Side-chain replacements in a nanobody designed against toxin ParE4

A lysine projecting from a helix of ParE4, a toxin from Caulobacteraceae, marked the site studied here, offering both a charged tip and a hydrocarbon stem beside a patch of nonpolar residues. All structures and binding outcomes described below came from prediction, and none was measured.

Target sequence: MSARYSNAAKRDLIAIYLDGEAMFGSRQAEAYTTGLGATVRMIGDYPLASRLRTELDLPVRVRTYKAHVIIYVIEEGGVLVLRFRHGHEDWQSDPLGGDVHKDTQ

Starting nanobody (VHH) sequence: QVQLQESGGGLVQAGGSLRLSCAASGSVGRIYSMGWYRQAPGKQREFVAISIVGITNYAGSVKGRFTISRDNAKNTVYLQMNSLEPEDTAVYYCNVATLSSEYWGQGTQVTVSA

Predicted structure:
């Protein structure tokens, strides 16, 4: 099953890369985002491995990679990654960060 | 302001190959994401491939046949399409994201005949 990214998830990835680049340099930032991408690929292969969370109006699934959590849903065409949240954030109370998800990309 | 120019579309027989290009020009700034989407007649636009901050990802239907690549010096993204099938017939759109904005190309037609 393939995976794709919401617009919000793409912006999250860019922010994660920029933060990592500023703190550790581009080589380490790219290695980290590459690991996130590999984890998303694994989610695409095994989308049901994470339990469905029913805490919100839209049920989501969650997978952790290092300091971040990957928030996704399963749709008719495959996995959609909604957000990448930092583990320090209160993502369990508000997985989408208050934003309404846009499904157009 | 960013302008996108797509090229490389056309008519090809099944089993053939095409290479699409999309060059970004204008007040480009730093580009973090470049990708390809397609829309067949009567269908919704669908994801094909993306290159974003060190990540490359493909739709399941094109994995193994299509390859996305970038030339950062030219702000250009490519889509190498091999082993083309009639089901790949669509208008292919380039998509580019900067920190704050997203841009779409006008599209290039790819037609794969049986």
């Amino acid at each position: 099953m393939s995976a794709r990214y919401s617009n919000a998830a793409k912006r999250d990835l860019i922010a994660i890369y920029l933060d990592g680049e500023a703190m550790f340099g581009s080589r380490q930032a790219e290695a980290y985002t590459t690991g996130l991408g590999a984890t998303v690929r694994m989610i695409g292969d095994y989308p049901l491995a994470s339990r469905l969370r029913t805490e919100l109006d839209l049920p989501v699934r969650v997978r952790t990679y290092k300091a971040h959590v990957i928030i996704y849903v399963i749709e008719e065409g495959g996995v959609l990654v909604l957000r990448f949240r930092h583990g320090h954030e209160d993502w369990q109370s508000d997985p989408l960060g208050g934003d309404v998800h846009k499904d157009t990309q | 302001q960013v302008q996108l120019q797509e090229s490389g579309g056309g008519l090809v027989q099944a089993g053939g190959s095409l290479r699409l290009s999309c060059a970004a020009s204008g007040s480009v700034g730093r580009i973090y994401s470049m990708g390809w989407y397609r829309q067949a007649p009567g269908k919704q636009r669908e994801f094909v491939a993306i290159s974003i901050v060190g990540i490359t990802n493909y739709a399941g239907s094109v994995k193994g046949r299509f390859t996305i690549s970038r030339d950062n010096a030219k702000n250009t993204v490519y889509l190498q399409m091999n082993s083309l099938e009639p089901e790949d017939t669509a208008v292919y759109y380039c998509n580019v994201a900067t920190l704050s904005s997203e841009y779409w190309g006008q599209g290039t037609q790819v037609t794969v005949s049986a």

Residues were numbered sequentially along each chain, without an antibody numbering scheme. In the starting model, that lysine, target Lys10, formed a hydrogen bond with binder Tyr37 in the framework and lay against Ile50 and Ile52 of the second binding loop, CDR2. Binder Val53 and Ile55 covered the area around target Leu13 and Thr33. In CDR1, binder Arg30 paired with target Glu21, and binder Tyr32 rested on target Ile14 and Leu18. Each step modified the current lead, meaning the best design up to that point.

Step 1 introduced I52V/N57E, which according to the structural model greatly decreased binding. Binder Ile52 had contacted target Lys10 and Leu13, while binder Asn57 had hydrogen-bonded to the backbone of target Ala3 and leaned on Tyr5. The variant could not be placed reliably, so the cost of shortening one side chain could not be separated from that of charging the other. The starting design was kept.

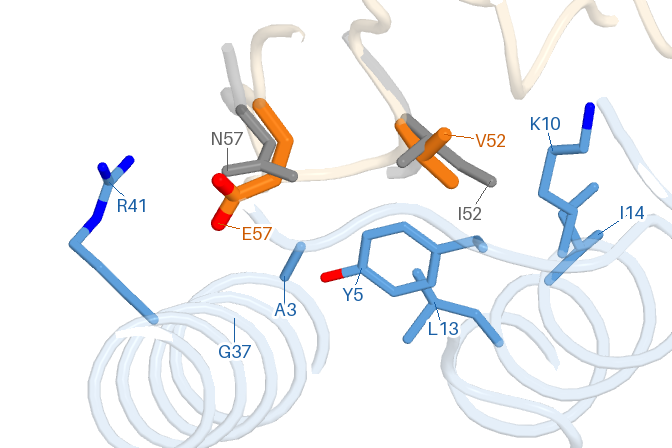
Binder replacements I52V/N57E, with old side chains in gray, new ones in orange and target residues, including Ala3, Tyr5, Lys10 and Leu13, in blue. Only one of the repeated predictions is pictured each time, with dashes for its possible hydrogen bonds; the text follows the consensus of the predictions, so the two can differ.

Following R30H/G54L in step 2, the complex showed severely impaired predicted binding. Binder His30 lost the salt bridge to target Glu21. Binder Leu54 met target Glu30 but lacked glycine's backbone hydrogen bond to Thr34, and neighboring binder Val53 lost its hold on target Leu13 and Ile14. New packing elsewhere apparently did not compensate, and the pair was discarded.

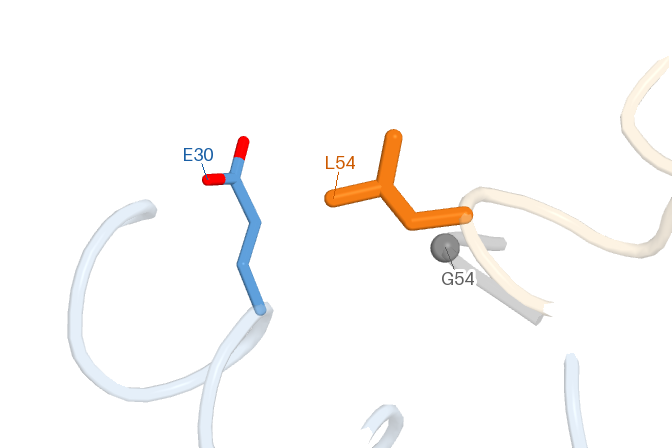
Binder replacement G54L beside target Glu30.

Step 3 placed I55Q in CDR2, giving a predicted poorer binder than the current lead. Isoleucine had packed against target Leu13, Thr33 and Gly37. Glutamine formed hydrogen bonds to target Tyr5 and the Thr33 backbone but left Leu13, and binder Asn57 lost its bond to target Ala3. Nonpolar packing seemed worth more here than added hydrogen bonds, and isoleucine stayed.

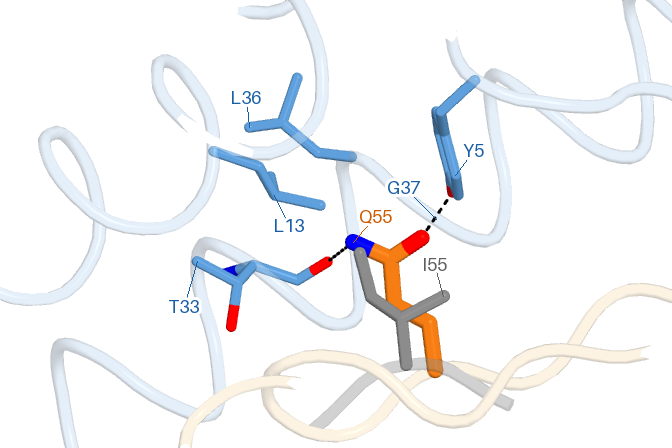
Binder replacement I55Q among target Tyr5, Leu13, Thr33 and Gly37.

According to the model, R30Y/Y58L in step 4 sharply decreased binding, and it was rejected. Tyrosine could not supply arginine's charge opposite target Glu21, whereas binder Tyr58 had only grazed target Ser2. No dependable bound arrangement emerged, and either replacement might have been responsible.

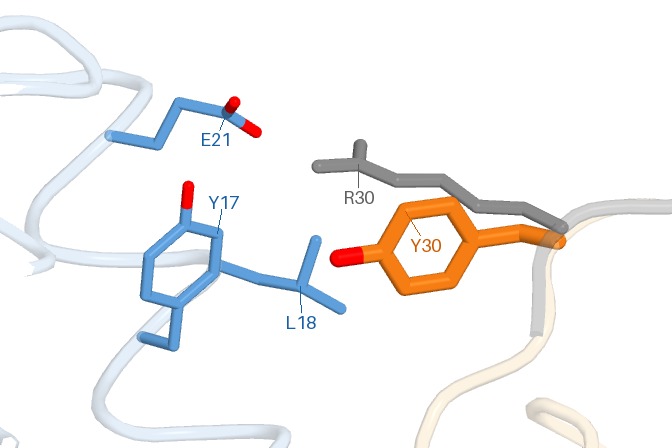
R30Y laid onto the earlier design's pose, near target Tyr17, Leu18 and Glu21.

After Y32F/S101N in step 5, the complex showed improved predicted binding. Binder Phe32 rested on target Ile14 and Leu18 as tyrosine had, and position 101 in CDR3 made no lasting contact before or after. Shedding a hydroxyl beside nonpolar residues may have helped, but the contacts did not explain the gain or assign it to either replacement. This variant became the current lead.

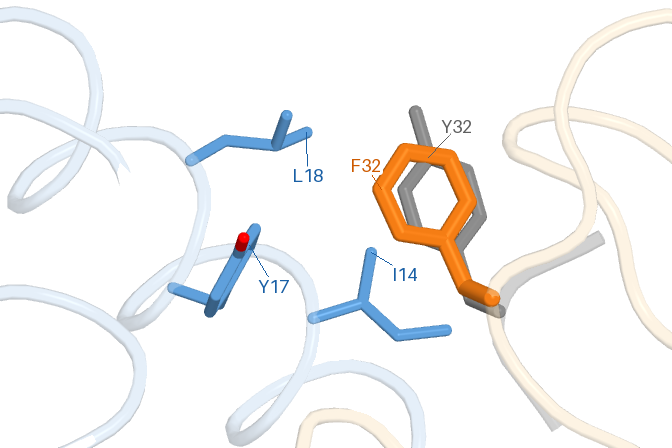
Binder replacement Y32F with target Ile14, Tyr17 and Leu18.

Step 6 put V53Y/G54Y into CDR2, and the result was expected to bind far less well than the current lead. Binder Val53 had nestled among target Leu13, Ile14, Tyr17 and Thr33, while the backbone at binder positions 53 and 54 bonded to target Thr33 and Thr34. Bulky rings probably could not fit so close to the helices. The variant yielded no credible complex and was dropped.

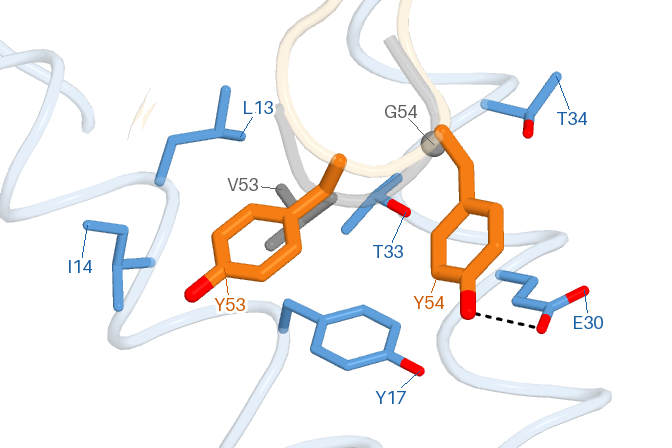
Binder replacements V53Y/G54Y with target Leu13, Ile14, Tyr17, Thr33 and Thr34.

In step 7, the model indicated that T56I/L99R increased binding. Binder Leu99 had merely brushed target Ile14 and Leu18, whereas the longer arginine packed against Leu18. Binder position 56 stayed at the fringe of target Arg41. Elsewhere, binder Glu102 gained a salt bridge to target Lys10, and binder Gly54 lost its bond to target Thr34. Closer engagement of CDR3 was a plausible explanation, although neither replacement was tested alone. Both were carried forward.

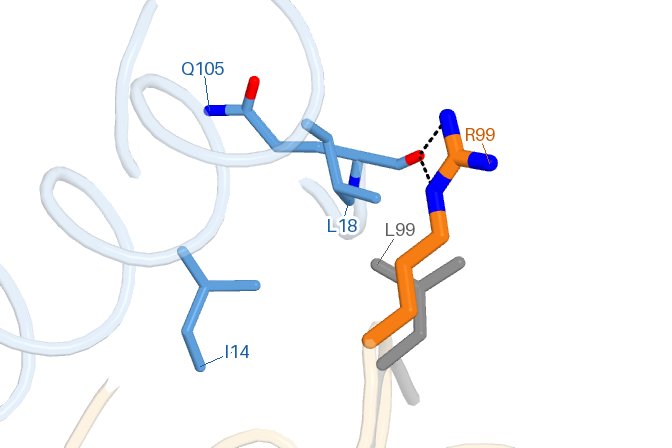
Binder replacement L99R with target Ile14, Leu18 and Gln105.

Following V53N/I55M in step 8, computed binding was greatly impaired, and the pair was set aside. Asparagine put a polar amide where valine had met target Leu13, Ile14 and Tyr17, and methionine put a longer, flexible chain where isoleucine had lain against target Gly37. Either could have disturbed this compact nonpolar patch, but the variant's placement was too uncertain to tell.

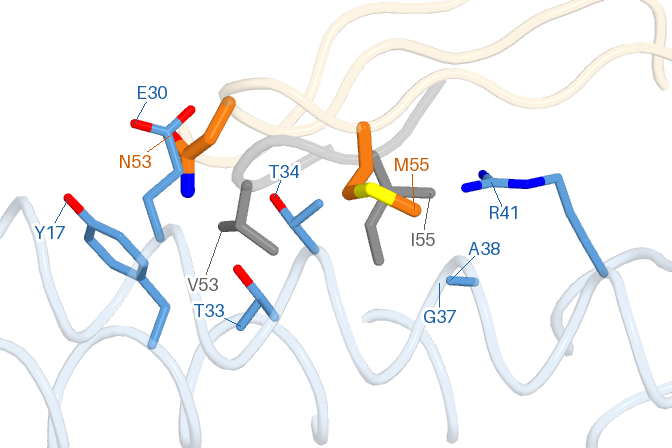
V53N/I55M laid onto the earlier design's pose, near target Tyr17, Thr33, Gly37 and Arg41.

With I50F/T98D in step 9, the nanobody was predicted to be a weaker binder than the current lead. Binder Phe50 kept the contact with target Lys10 and added Tyr5, while binder Asp98 only skimmed target Arg11 and Ile14. Binder Ile31 took over from Phe32 on target Ile14, Tyr17 and Leu18, suggesting an unfavorable shift in how CDR1 sat. Neither replacement was retained.

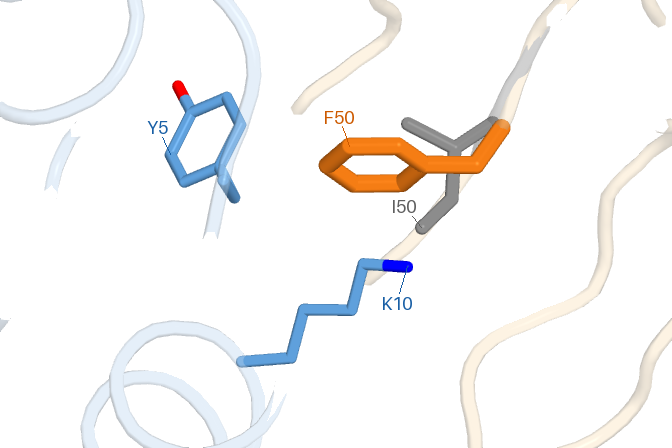
Binder replacement I50F with target Tyr5 and Lys10.

According to the structural model, A97M in step 10 increased binding. Alanine had scarcely reached target Ile14, but methionine lay against Lys10, Arg11 and Ile14. The backbones of binder Thr98, Arg99 and Asn101 also gained hydrogen bonds to target Arg11, although binder Glu102 lost its salt bridge. The longer nonpolar chain probably filled vacant space along the stems of the basic residues and helped seat CDR3. The variant became the current lead.

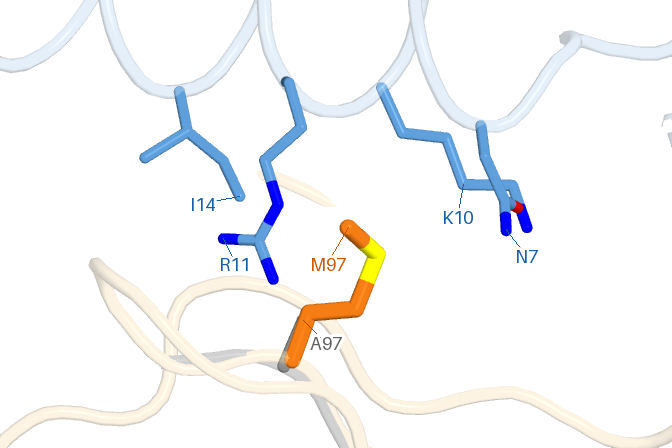
Binder replacement A97M with target Asn7, Lys10, Arg11 and Ile14.

After R99M in step 11, the complex showed much weaker modelled binding. Methionine moved to target Tyr17, giving up arginine's packing on Leu18 and its backbone bond to Arg11. Binder Ile50 and Ile52 also came away from target Lys10. Since the earlier leucine had likewise belonged to a poorer design, the long, charged arginine may have oriented the loop in a way these nonpolar chains did not. Arginine was kept.

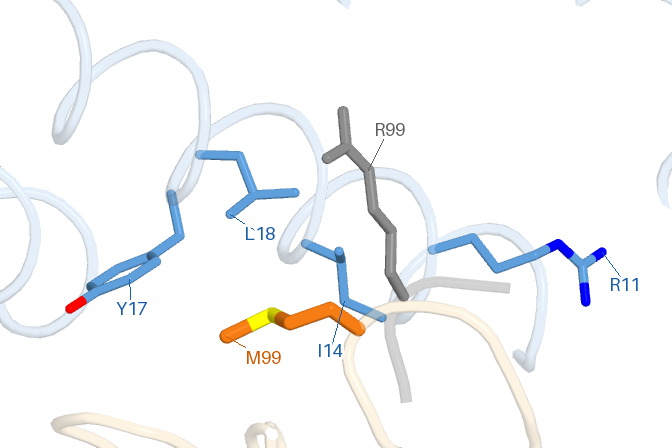
Binder replacement R99M with target Arg11, Ile14, Tyr17 and Leu18.

Step 12 made R30E/T98S, giving a predicted poorer binder than the current lead. Binder Glu30 lost the salt bridge to target Glu21, as would be expected of like charges. Binder Ser98 lacked threonine's backbone bond to target Arg11, and the corresponding bonds from binder Arg99 and Asn101 disappeared too. Losses in both loops could have contributed, and the pair was discarded.

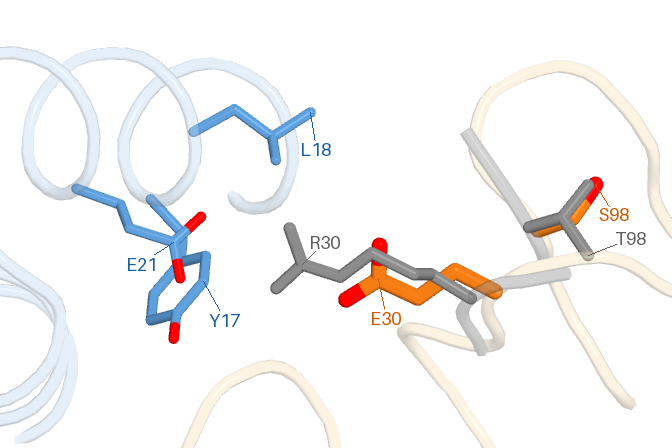
Binder replacements R30E/T98S, shown with target Tyr17, Leu18 and Glu21.

In the model, A59S in step 13 left binding essentially unaffected. Alanine and serine each made only glancing contact with target Ser2, so a hydroxyl at this edge of the interface presumably had little to gain or lose. The current lead was unchanged.

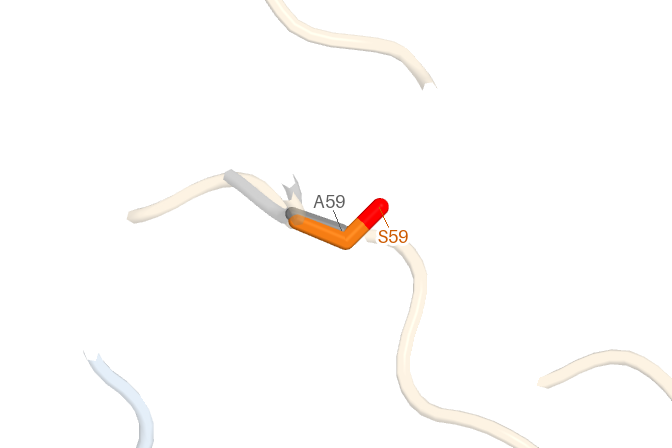
Binder replacement A59S, with no target residue near enough to be drawn.

Following F32L in step 14, the complex showed about the same predicted binding. Leucine preserved the packing on target Ile14 and Leu18, though not phenylalanine's contact with Tyr17. Nonpolar character therefore appeared to matter more than an aromatic ring. Binder Phe32 remained in the current lead.

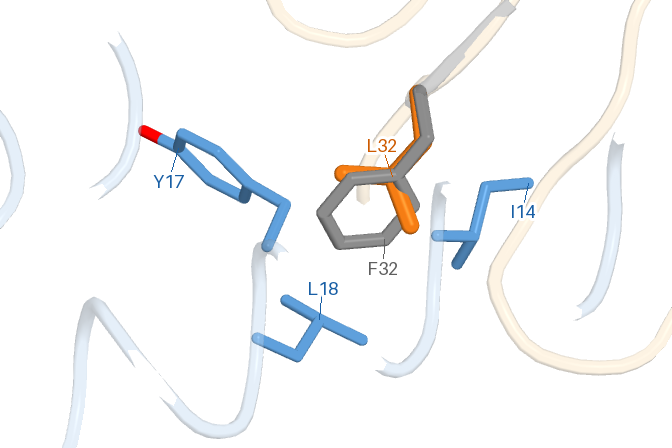
Binder replacement F32L with target Ile14, Tyr17 and Leu18.

With I50N/S100Q in step 15, the nanobody was expected to bind less well than the current lead. Binder Asn50 hardly reached target Lys10, against which isoleucine had packed, and binder position 100 remained marginal to target Arg11. Binder Phe32, Val53 and Asn57 also shed contacts. Poorer nonpolar cover for the lysine was a reasonable but unisolated explanation, and the pair was rejected.

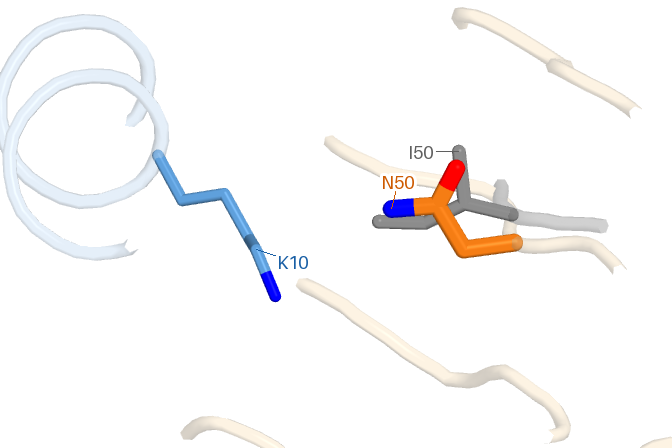
Binder replacement I50N beside target Lys10.

According to the model, I55D/I56L in step 16 greatly decreased binding. Binder Asp55 gained a salt bridge to target Arg41 and a hydrogen bond to Tyr5, and the backbone of binder Leu56 bonded to target Arg41. However, the packing of binder Ile55 on target Leu13 and Thr33 was gone. As with glutamine, polar bonds seemed a poor exchange, perhaps because burying polar groups means stripping away their water. The variant was dropped.

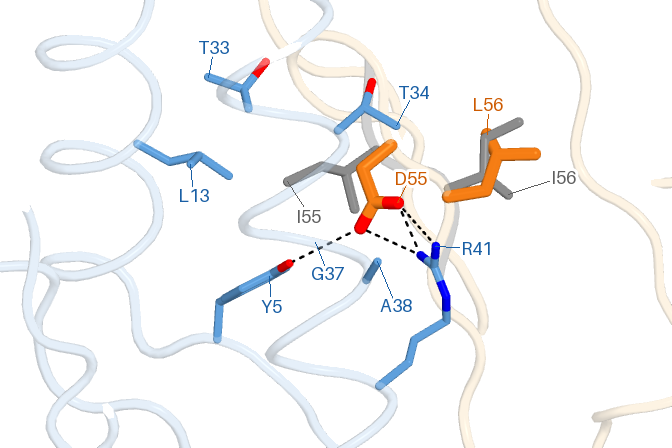
Binder replacements I55D/I56L with target Tyr5, Leu13, Thr33, Gly37 and Arg41.

Following Y58K in step 17, computed binding was severely impaired, and tyrosine was retained. Binder Tyr58 had touched target Ser2 and Ala3 only lightly, yet the variant could not be positioned with confidence. The contacts did not explain this. The ring might have supported the shape of CDR2, which would also fit the earlier variant containing Y58L.

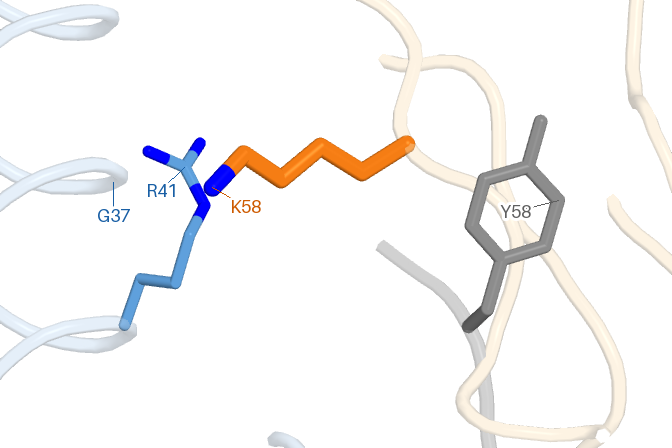
Y58K laid onto the earlier design's pose, with target Gly37 and Arg41.

The best design overall came from step 10 and carried Y32F/T56I/A97M/L99R/S101N. It was predicted to bind far better than the starting nanobody, through a confidently modelled interface.

Final sequence: QVQLQESGGGLVQAGGSLRLSCAASGSVGRIFSMGWYRQAPGKQREFVAISIVGIINYAGSVKGRFTISRDNAKNTVYLQMNSLEPEDTAVYYCNVMTRSNEYWGQGTQVTVSA

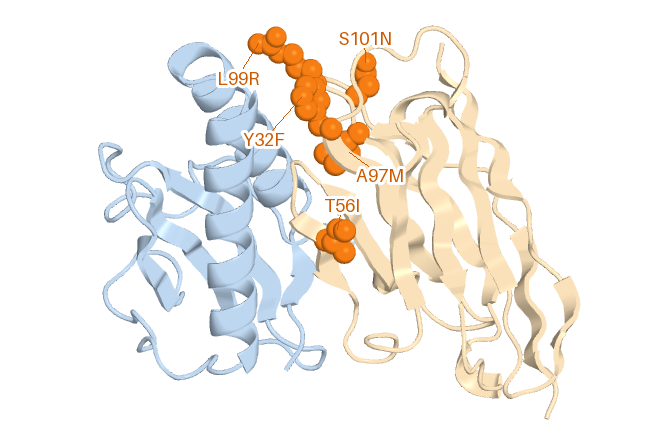
The whole final complex, with the target in pale blue, the binder in pale orange and side chains differing from the start as orange spheres.

Taken together, the predictions favored a compact, nonpolar CDR2. Binder Ile50 and Ile52 lay against target Lys10, binder Val53 and Ile55 covered target Leu13 and Thr33, and binder Gly54 and Asn57 bonded to target Thr34 and Ala3, respectively. Framework Tyr37 and Phe47 met target Lys10 and Arg4 but were never varied. In CDR1, the preferred designs kept Arg30 opposite target Glu21 and a nonpolar residue at 32, phenylalanine or leucine, on target Ile14 and Leu18. In CDR3, single replacements supported a long nonpolar side chain, methionine, at 97 and arginine at 99, with the loop backbone bonded to target Arg11.

The predictions disfavored polar residues at binder position 55, even when they added bonds, as well as methionine at 99 and loss of the tyrosine at 58. On the weaker evidence of paired replacements, they also argued against removing the positive charge at 30, placing bulky or polar residues at 50 or 53, and enlarging the glycine at 54.